Side-chain swaps in a nanobody against a transport-associated protein

The target is a transport-associated protein from Leptolyngbya boryana, or possibly one domain of it: MTSSLLSKIPPERVGLTGEYDHSGLAKRVLQAFQAEFSSEELEGVRVTQRGKIVVLLGSVADDHMLARLVWIALRAEGAIGVETTGIRLK

The starting nanobody, numbered sequentially along its chain: QVQLQESGGGLVQAGGSLTLSCAVSGLTLSNYNTGWFRQAPGKEREFVAAINWDRGLTYYTDSVKGRFTISRDNAKNTVFLQMNSLKPEDTAVYYCAARETPGGVYSILESSFSYWGQGTQVTVSS

Predicted structure:
């Protein structure tokens, strides 16, 4: 039963298809990035998670792009915050 | 003891402008993310705008982008919300809020903010 599975899975561990996935939040965030940005724009960007915290790593073109990535990540189900200390501007 | 005090609210005609201020005492803004939330009558309190300490990046809910600007003056320990092109749907009590940001973690969830002002009423008449 999908509702029974969902009631037992912490939101940050819900995968792309509703299954348990330890990295579900990070994968859903990356998928949301890919829906809004091209692969060229996302080159050098990696997404991981530390529990309910989305961790962005790598490089982005400018602060405007960083702000957009952070905004998308903050709205992801199960996220309580976004860490950007691993991001550099190109 | 941390205290946040909003000011600058009032009655304004649609299309007008107001500047809200949030005077902060008992903490240094350099260690905190700060933001504004609002609550219209009969509605849940919603995120409006935030500014993070680290890079000074700003975030806005979609309905206010391009009309509202959040800023801060660290020397005065004060956060501002400039509201332009006001609409009747902007009518609400506006709350200043702050959260500690250990490790550079940003959040806009209402539940992540530990310190709140008492609110200031903004009323936009048509």
């Amino acid at each position: 039963m999908t509702s029974s599975l969902l009631s037992k899975i912490p939101p940050e561990r819900v995968g792309l298809t509703g299954e348990y996935d330890h990295s579900g939040l990070a994968k859903r965030v990356l998928q949301a990035f890919q829906a809004e940005f091209s692969s060229e724009e996302l080159e050098g960007v990696r997404v991981t998670q530390r529990g309910k915290i989305v961790v962005l790593l790598g490089s982005v073109a400018d602060d405007h792009m960083l702000a957009r990535l952070v905004w998308i990540a903050l709205r992801a189900e199960g996220a309580i915050g976004v860490e950007t200390t691993g991001i550099r501007l190109k | 003891q941390v205290q946040l005090q909003e000011s600058g609210g009032g009655l304004v005609q649609a299309g007008g402008s107001l500047t809200l201020s949030c005077a902060v005492s008992g903490l240094t803004l350099s260690n905190y993310n700060t933001g504004w939330f609002r609550q219209a009558p009969g509605k849940e309190r919603e995120f409006v705008a935030a500014i993070n300490w680290d890079r000074g990046l700003t975030y806005y809910t979609d309905s206010v982008k391009g009309r509202f600007t959040i800023s801060r003056d660290n020397a005065k320990n004060t956060v501002f919300l400039q509201m332009n092109s006001l609409k009747p749907e902007d009518t609400a009590v506006y709350y200043c809020a702050a959260r500690e940001t250990p490790g550079g973690v940003y959040s806009i969830l209402e539940s992540s903010f530990s310190y709140w002002g008492q609110g200031t009423q903004v009323t936009v008449s048509s």

Every structure and outcome here comes from comparing computed models of the interface, not from measurement.

1. What happens on swapping the binder's leucine 109 to glutamine? Predicted affinity is higher, and this variant becomes the parent, the design that further swaps build on. Both side chains rest against target Ile80 from the CDR3 loop, so the contacts do not explain the gain.

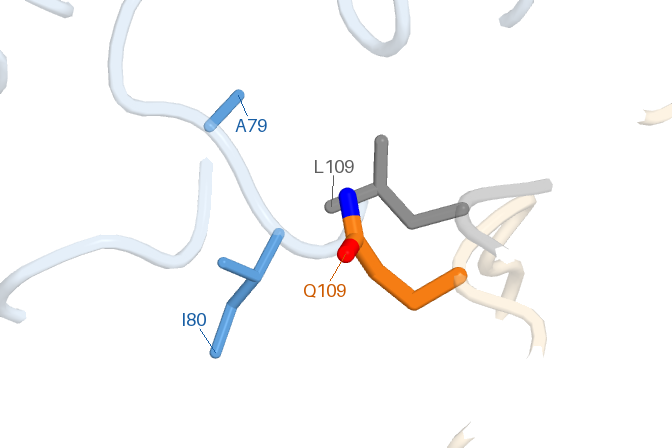
Leucine 109 to glutamine beside target Ala79 and Ile80, with the old side chain gray, the new one orange and the target blue. Only one of the repeated predictions is pictured each time, with dashes for its possible hydrogen bonds; only those that persist from model to model count as bonds in the text.

2. How does tyrosine 106 to phenylalanine fare? Predicted binding is stronger, and the swap is kept. This CDR3 residue retains its backbone hydrogen bond with target Val82, while its ring trades target Val70 and Thr84 for Leu74. Without the hydroxyl, it may sit more comfortably against that hydrophobic helix residue. Binder Arg55 also shifts from target Leu66 to Leu89.

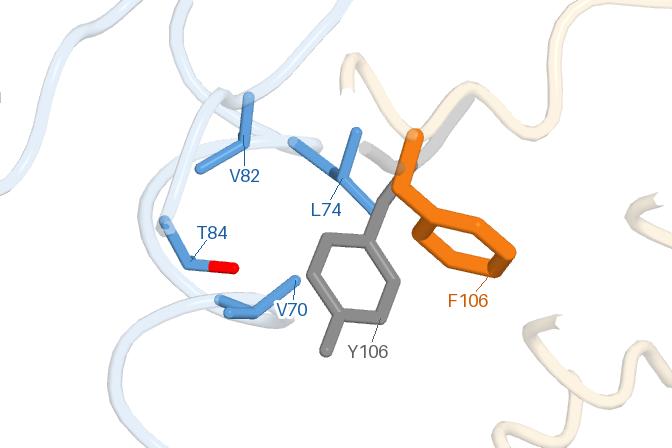
Tyrosine 106 to phenylalanine, with target Val70, Leu74, Val82 and Thr84.

3. What about tyrosine 59 to phenylalanine, glycine 104 to lysine and serine 107 to valine together? The predicted loss is large, so the parent stays. In CDR2, Phe59 still meets target Ala67, Val70 and Trp71, and in CDR3, Lys104 reaches target Thr85. Val107, lacking a hydroxyl, loses serine's hydrogen bond to the target's Ile80 backbone, a plausible cause that this variant does not isolate.

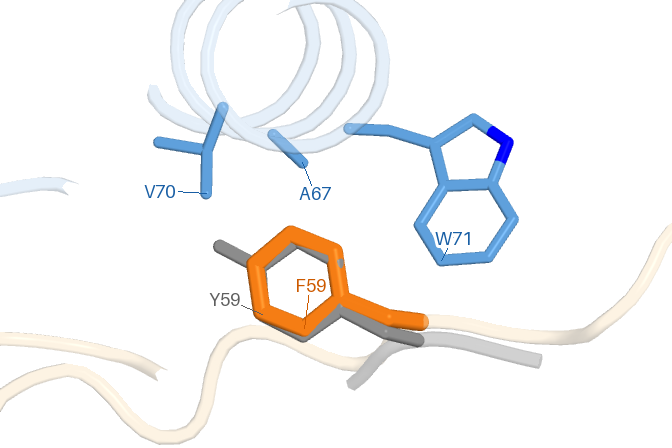
Tyrosine 59 to phenylalanine, with target Ala67, Val70 and Trp71.

4. What follows from glycine 104 to leucine, phenylalanine 106 to tyrosine and isoleucine 108 to valine? By the model, this variant is far less likely to bind, and it is dropped. Leu104 touches target Thr85, but both the restored Tyr106 and the shorter Val108 let go of target Leu74. Uncovering that hydrophobic side chain may be the cost.

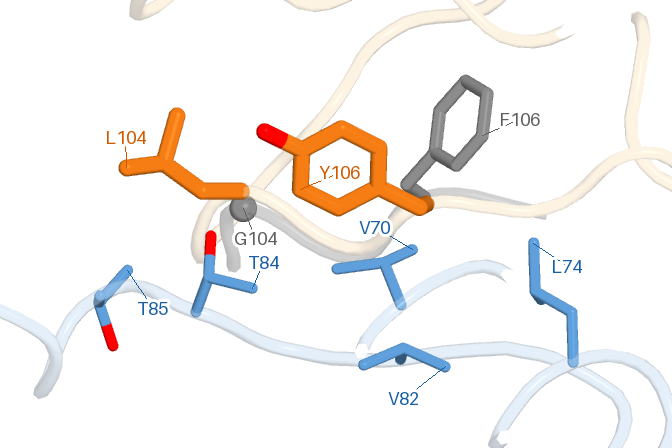
Phenylalanine 106 to tyrosine and glycine 104 to leucine, near target Val70, Leu74 and Thr85.

5. What does glycine 104 to tyrosine do alone? Predicted affinity is essentially unchanged, and the parent stands. Glycine only grazes the target from Val82 to Thr85, whereas tyrosine lies against Thr85. There seems to be room for a ring, but little reward.

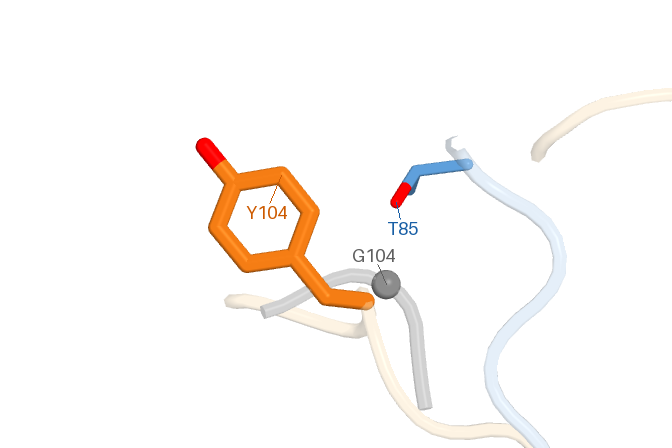
Glycine 104 to tyrosine, with target Thr85.

6. How about tryptophan 53 to valine, threonine 101 to serine and serine 114 to glutamine? The predicted effect is positive, and all three enter the parent. Neither position 53 in CDR2 nor the two in CDR3 makes lasting contact with the target, before or after. The contacts offer no explanation, though an effect on loop shape is possible.

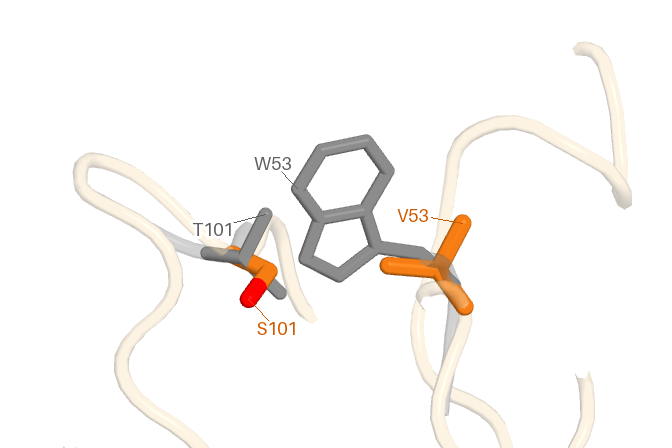
Tryptophan 53 to valine and threonine 101 to serine, with no target residue near enough to draw.

7. What happens with serine 107 to valine by itself? Predicted binding is much weaker, so serine stays. Valine touches target Ile80 but cannot replace the hydrogen bond to its backbone. Binder Val105 also loses target Gly81, and binder Ile108 loses target Trp71, suggesting that the small polar serine holds this stretch of CDR3 in place.

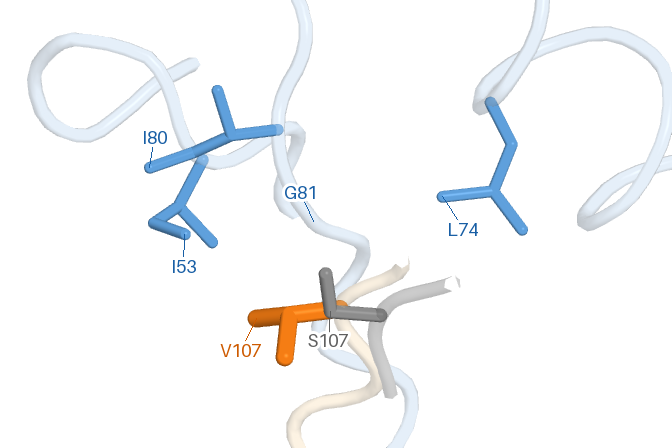
Serine 107 to valine, with target Ile53, Leu74, Ile80 and Gly81.

8. Where do leucine 57 to valine, glycine 103 to isoleucine and glutamine 109 to arginine lead? They bring a large predicted loss and are discarded. Leu57 in CDR2 spans target Asp63, Leu66 and Ala67, whereas valine reaches only Ala67, and binder Tyr59 loses target Trp71. Ile103 merely brushes the target, while Arg109 adds a hydrogen bond to the target's Ala79 backbone. Thinner coverage of the helix may outweigh that bond.

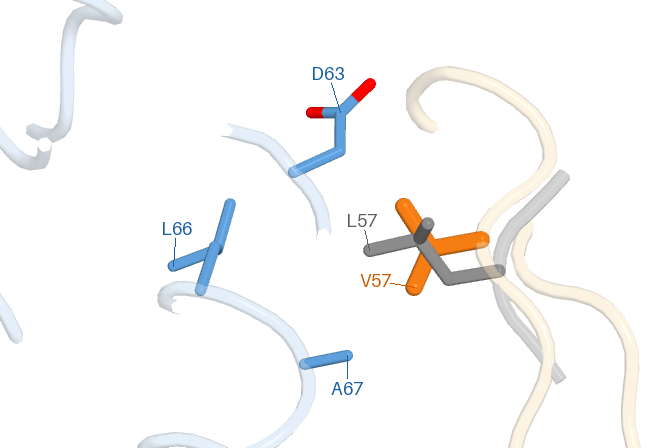
Leucine 57 to valine, with target Asp63, Leu66 and Ala67.

9. What comes of arginine 55 to histidine, glycine 104 to tyrosine and phenylalanine 106 to methionine? Predicted affinity is far lower, and the parent is retained. Arg55 in CDR2 forms a salt bridge with target Asp63, but the shorter, mostly neutral histidine finds no stable partner. Met106 exchanges target Leu74 for Val70. Either change could be responsible, and a new backbone hydrogen bond from Tyr104 to target Thr84 does not rescue the variant.

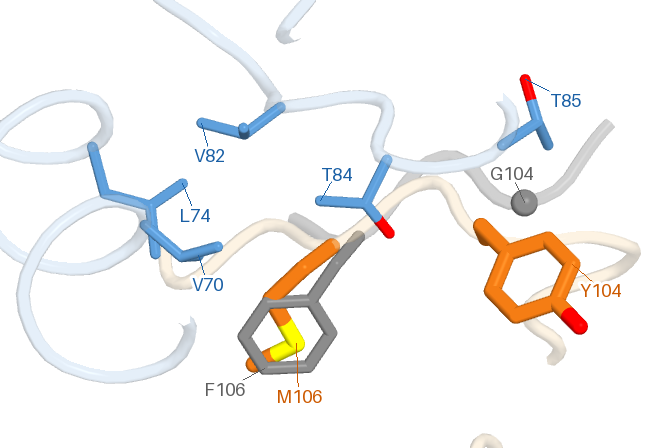
Phenylalanine 106 to methionine and glycine 104 to tyrosine, near target Val70, Leu74 and Thr84.

10. How does tyrosine 59 to lysine turn out? The model makes binding far less likely, so tyrosine remains. Its ring lies across target Ala67, Val70 and Trp71, while the lysine variant cannot be placed reliably. A flexible, charged chain is probably a poor match for this nonpolar helix face.

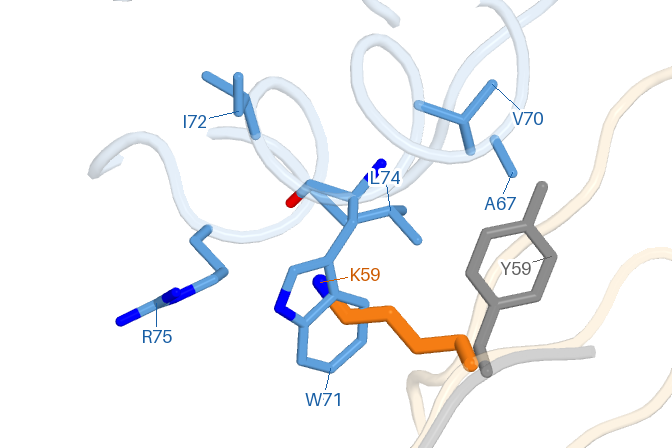
Tyrosine 59 to lysine, laid onto the parent's pose near target Ala67, Val70 and Trp71.

11. What of arginine 55 to lysine with leucine 57 to phenylalanine? Predicted binding is weaker, and neither swap is kept. Phe57 covers the same target residues as leucine. Lys55 touches target Leu66 but loses the salt bridge with Asp63, so arginine's reach and shape may matter as well as its charge, although the bulkier ring could also contribute.

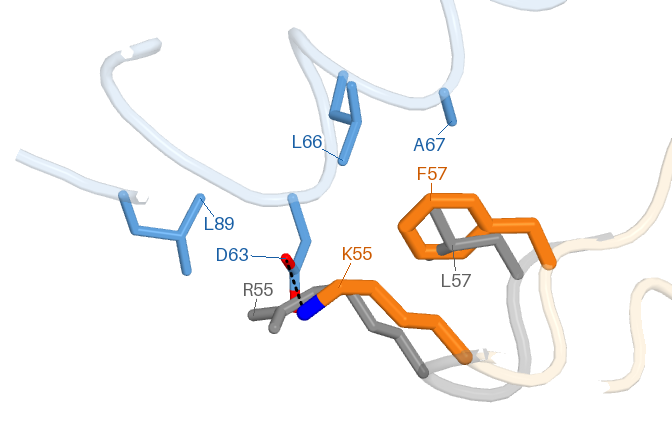
Leucine 57 to phenylalanine and arginine 55 to lysine, with target Asp63, Leu66, Ala67 and Leu89.

12. What results from phenylalanine 106 to aspartate and serine 107 to leucine? The predicted effect is strongly negative, leaving the parent in place. Asp106 keeps the backbone bond to target Val82 but gives up Leu74, and Leu107 forfeits the hydrogen bond to target Ile80. Binder Leu57 also loses target Ala67. Placing a charge beside hydrophobic residues probably adds to the cost.

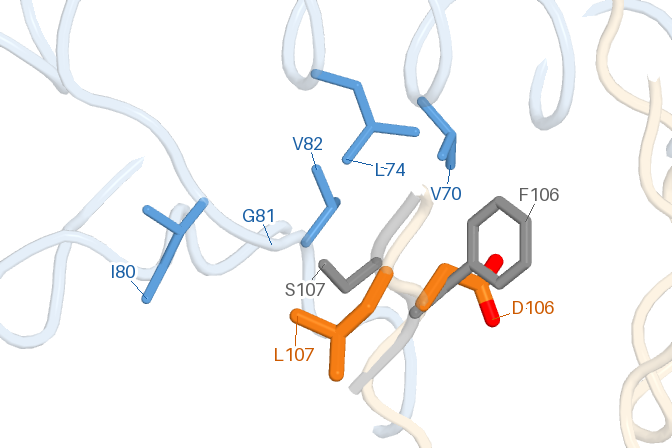
Phenylalanine 106 to aspartate and serine 107 to leucine, near target Leu74, Ile80 and Val82.

13. How do glycine 104 to threonine, valine 105 to alanine and phenylalanine 106 to lysine fare? Predicted affinity is much lower, and the variant is set aside. Its placement is too uncertain to read contacts from. In the parent, Val105 sits on target Ile53 and Gly81, and Phe106 on target Leu74, so shrinking one and charging the other may undo that nonpolar fit.

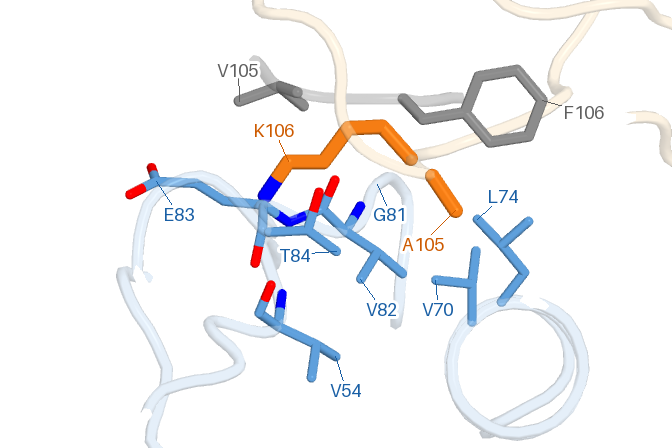
Phenylalanine 106 to lysine and valine 105 to alanine, laid onto the parent's pose near target Leu74, Gly81 and Val82.

14. What about leucine 57 to isoleucine, glycine 104 to asparagine and isoleucine 108 to leucine? A large predicted loss follows, and the parent stays. No dependable arrangement emerges, so the cause is unclear. The parent's Leu57 and Ile108 both lean on the target helix, where side-chain branching may matter, but Asn104 cannot be excluded.

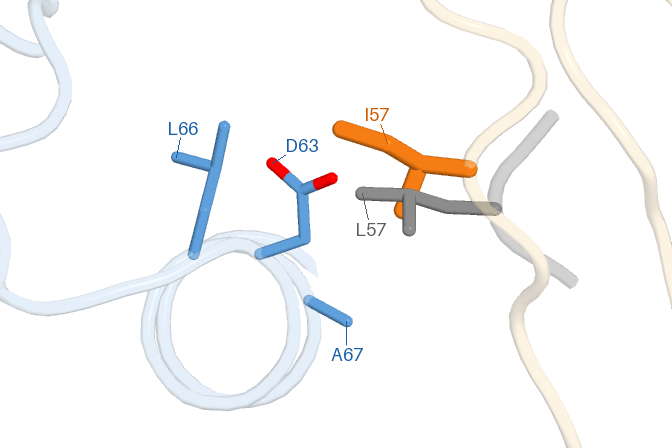
Leucine 57 to isoleucine, with target Asp63, Leu66 and Ala67.

15. What does threonine 34 to methionine do? Predicted binding is far weaker, so threonine is retained. Neither residue engages the target from this CDR1 position, yet binder Val105 loses target Gly81. That hardly explains so large an effect; perhaps the longer side chain disturbs the support beneath CDR3.

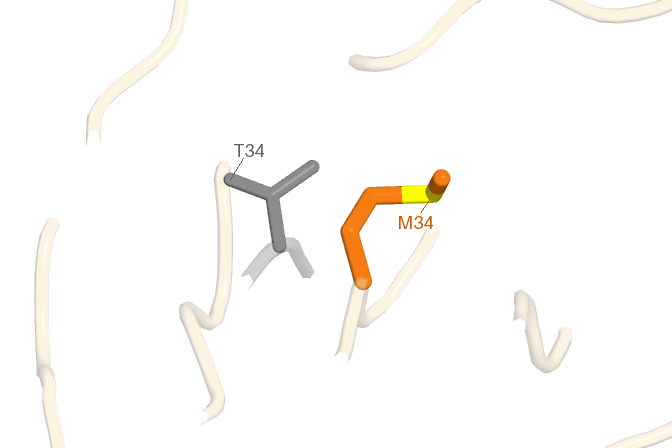
Threonine 34 to methionine, with no target residue near enough to draw.

16. What comes of aspartate 54 to leucine and proline 102 to glutamate? They give a predicted gain, and both are kept. In CDR2, Asp54 only skims target Thr84, whereas leucine settles against Thr85, perhaps suiting its methyl group. Position 102 has no regular target partner either way, but the two contributions cannot be separated.

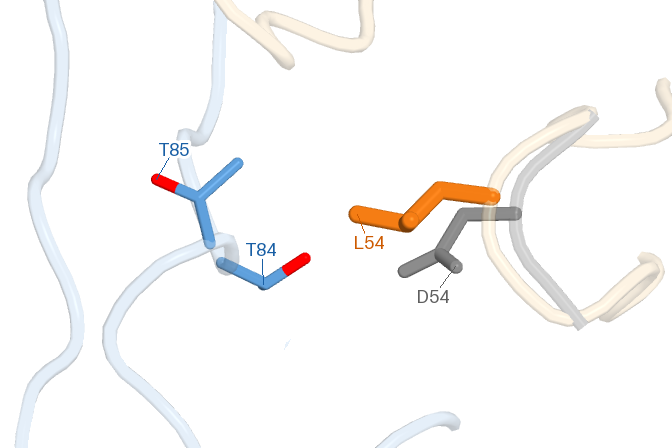
Aspartate 54 to leucine, with target Thr84 and Thr85.

This last variant is the best overall, with predicted affinity far higher than at the start: QVQLQESGGGLVQAGGSLTLSCAVSGLTLSNYNTGWFRQAPGKEREFVAAINVLRGLTYYTDSVKGRFTISRDNAKNTVFLQMNSLKPEDTAVYYCAARESEGGVFSIQESSFQYWGQGTQVTVSS

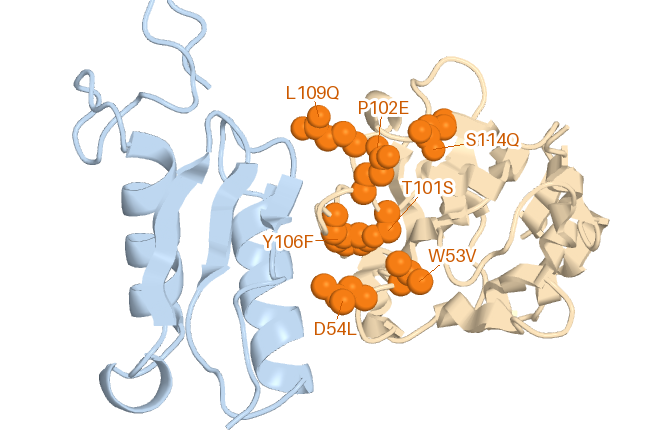
The whole final complex, with the target pale blue, the binder pale orange and side chains that differ from the start as orange spheres.

The design carries Val53, Leu54, Ser101, Glu102, Phe106, Gln109 and Gln114, of which only Phe106 and Gln109 show predicted gains in isolation. In its modelled complex, Gln109 hydrogen-bonds to the target's Ala79 backbone, while the binder's framework residues Phe47 and Asp62 meet target Trp71 and Arg75, respectively.

The predictions favor a binder that covers the target helix from Leu66 to Leu74 with hydrophobic side chains: leucine at 57, tyrosine at 59, phenylalanine at 106 and isoleucine at 108, with Val105 on the neighbouring strands. They also favor specific polar links: arginine at 55 for target Asp63, serine at 107 and glutamine at 109 for the target's loop backbone, and the backbone of 106 paired with target Val82. They argue against charge at binder positions 59 and 106, nonpolar replacements at 107, shorter side chains at 55, 57, 105 and 108, and methionine at 34, though several of these cautions rest on combined swaps.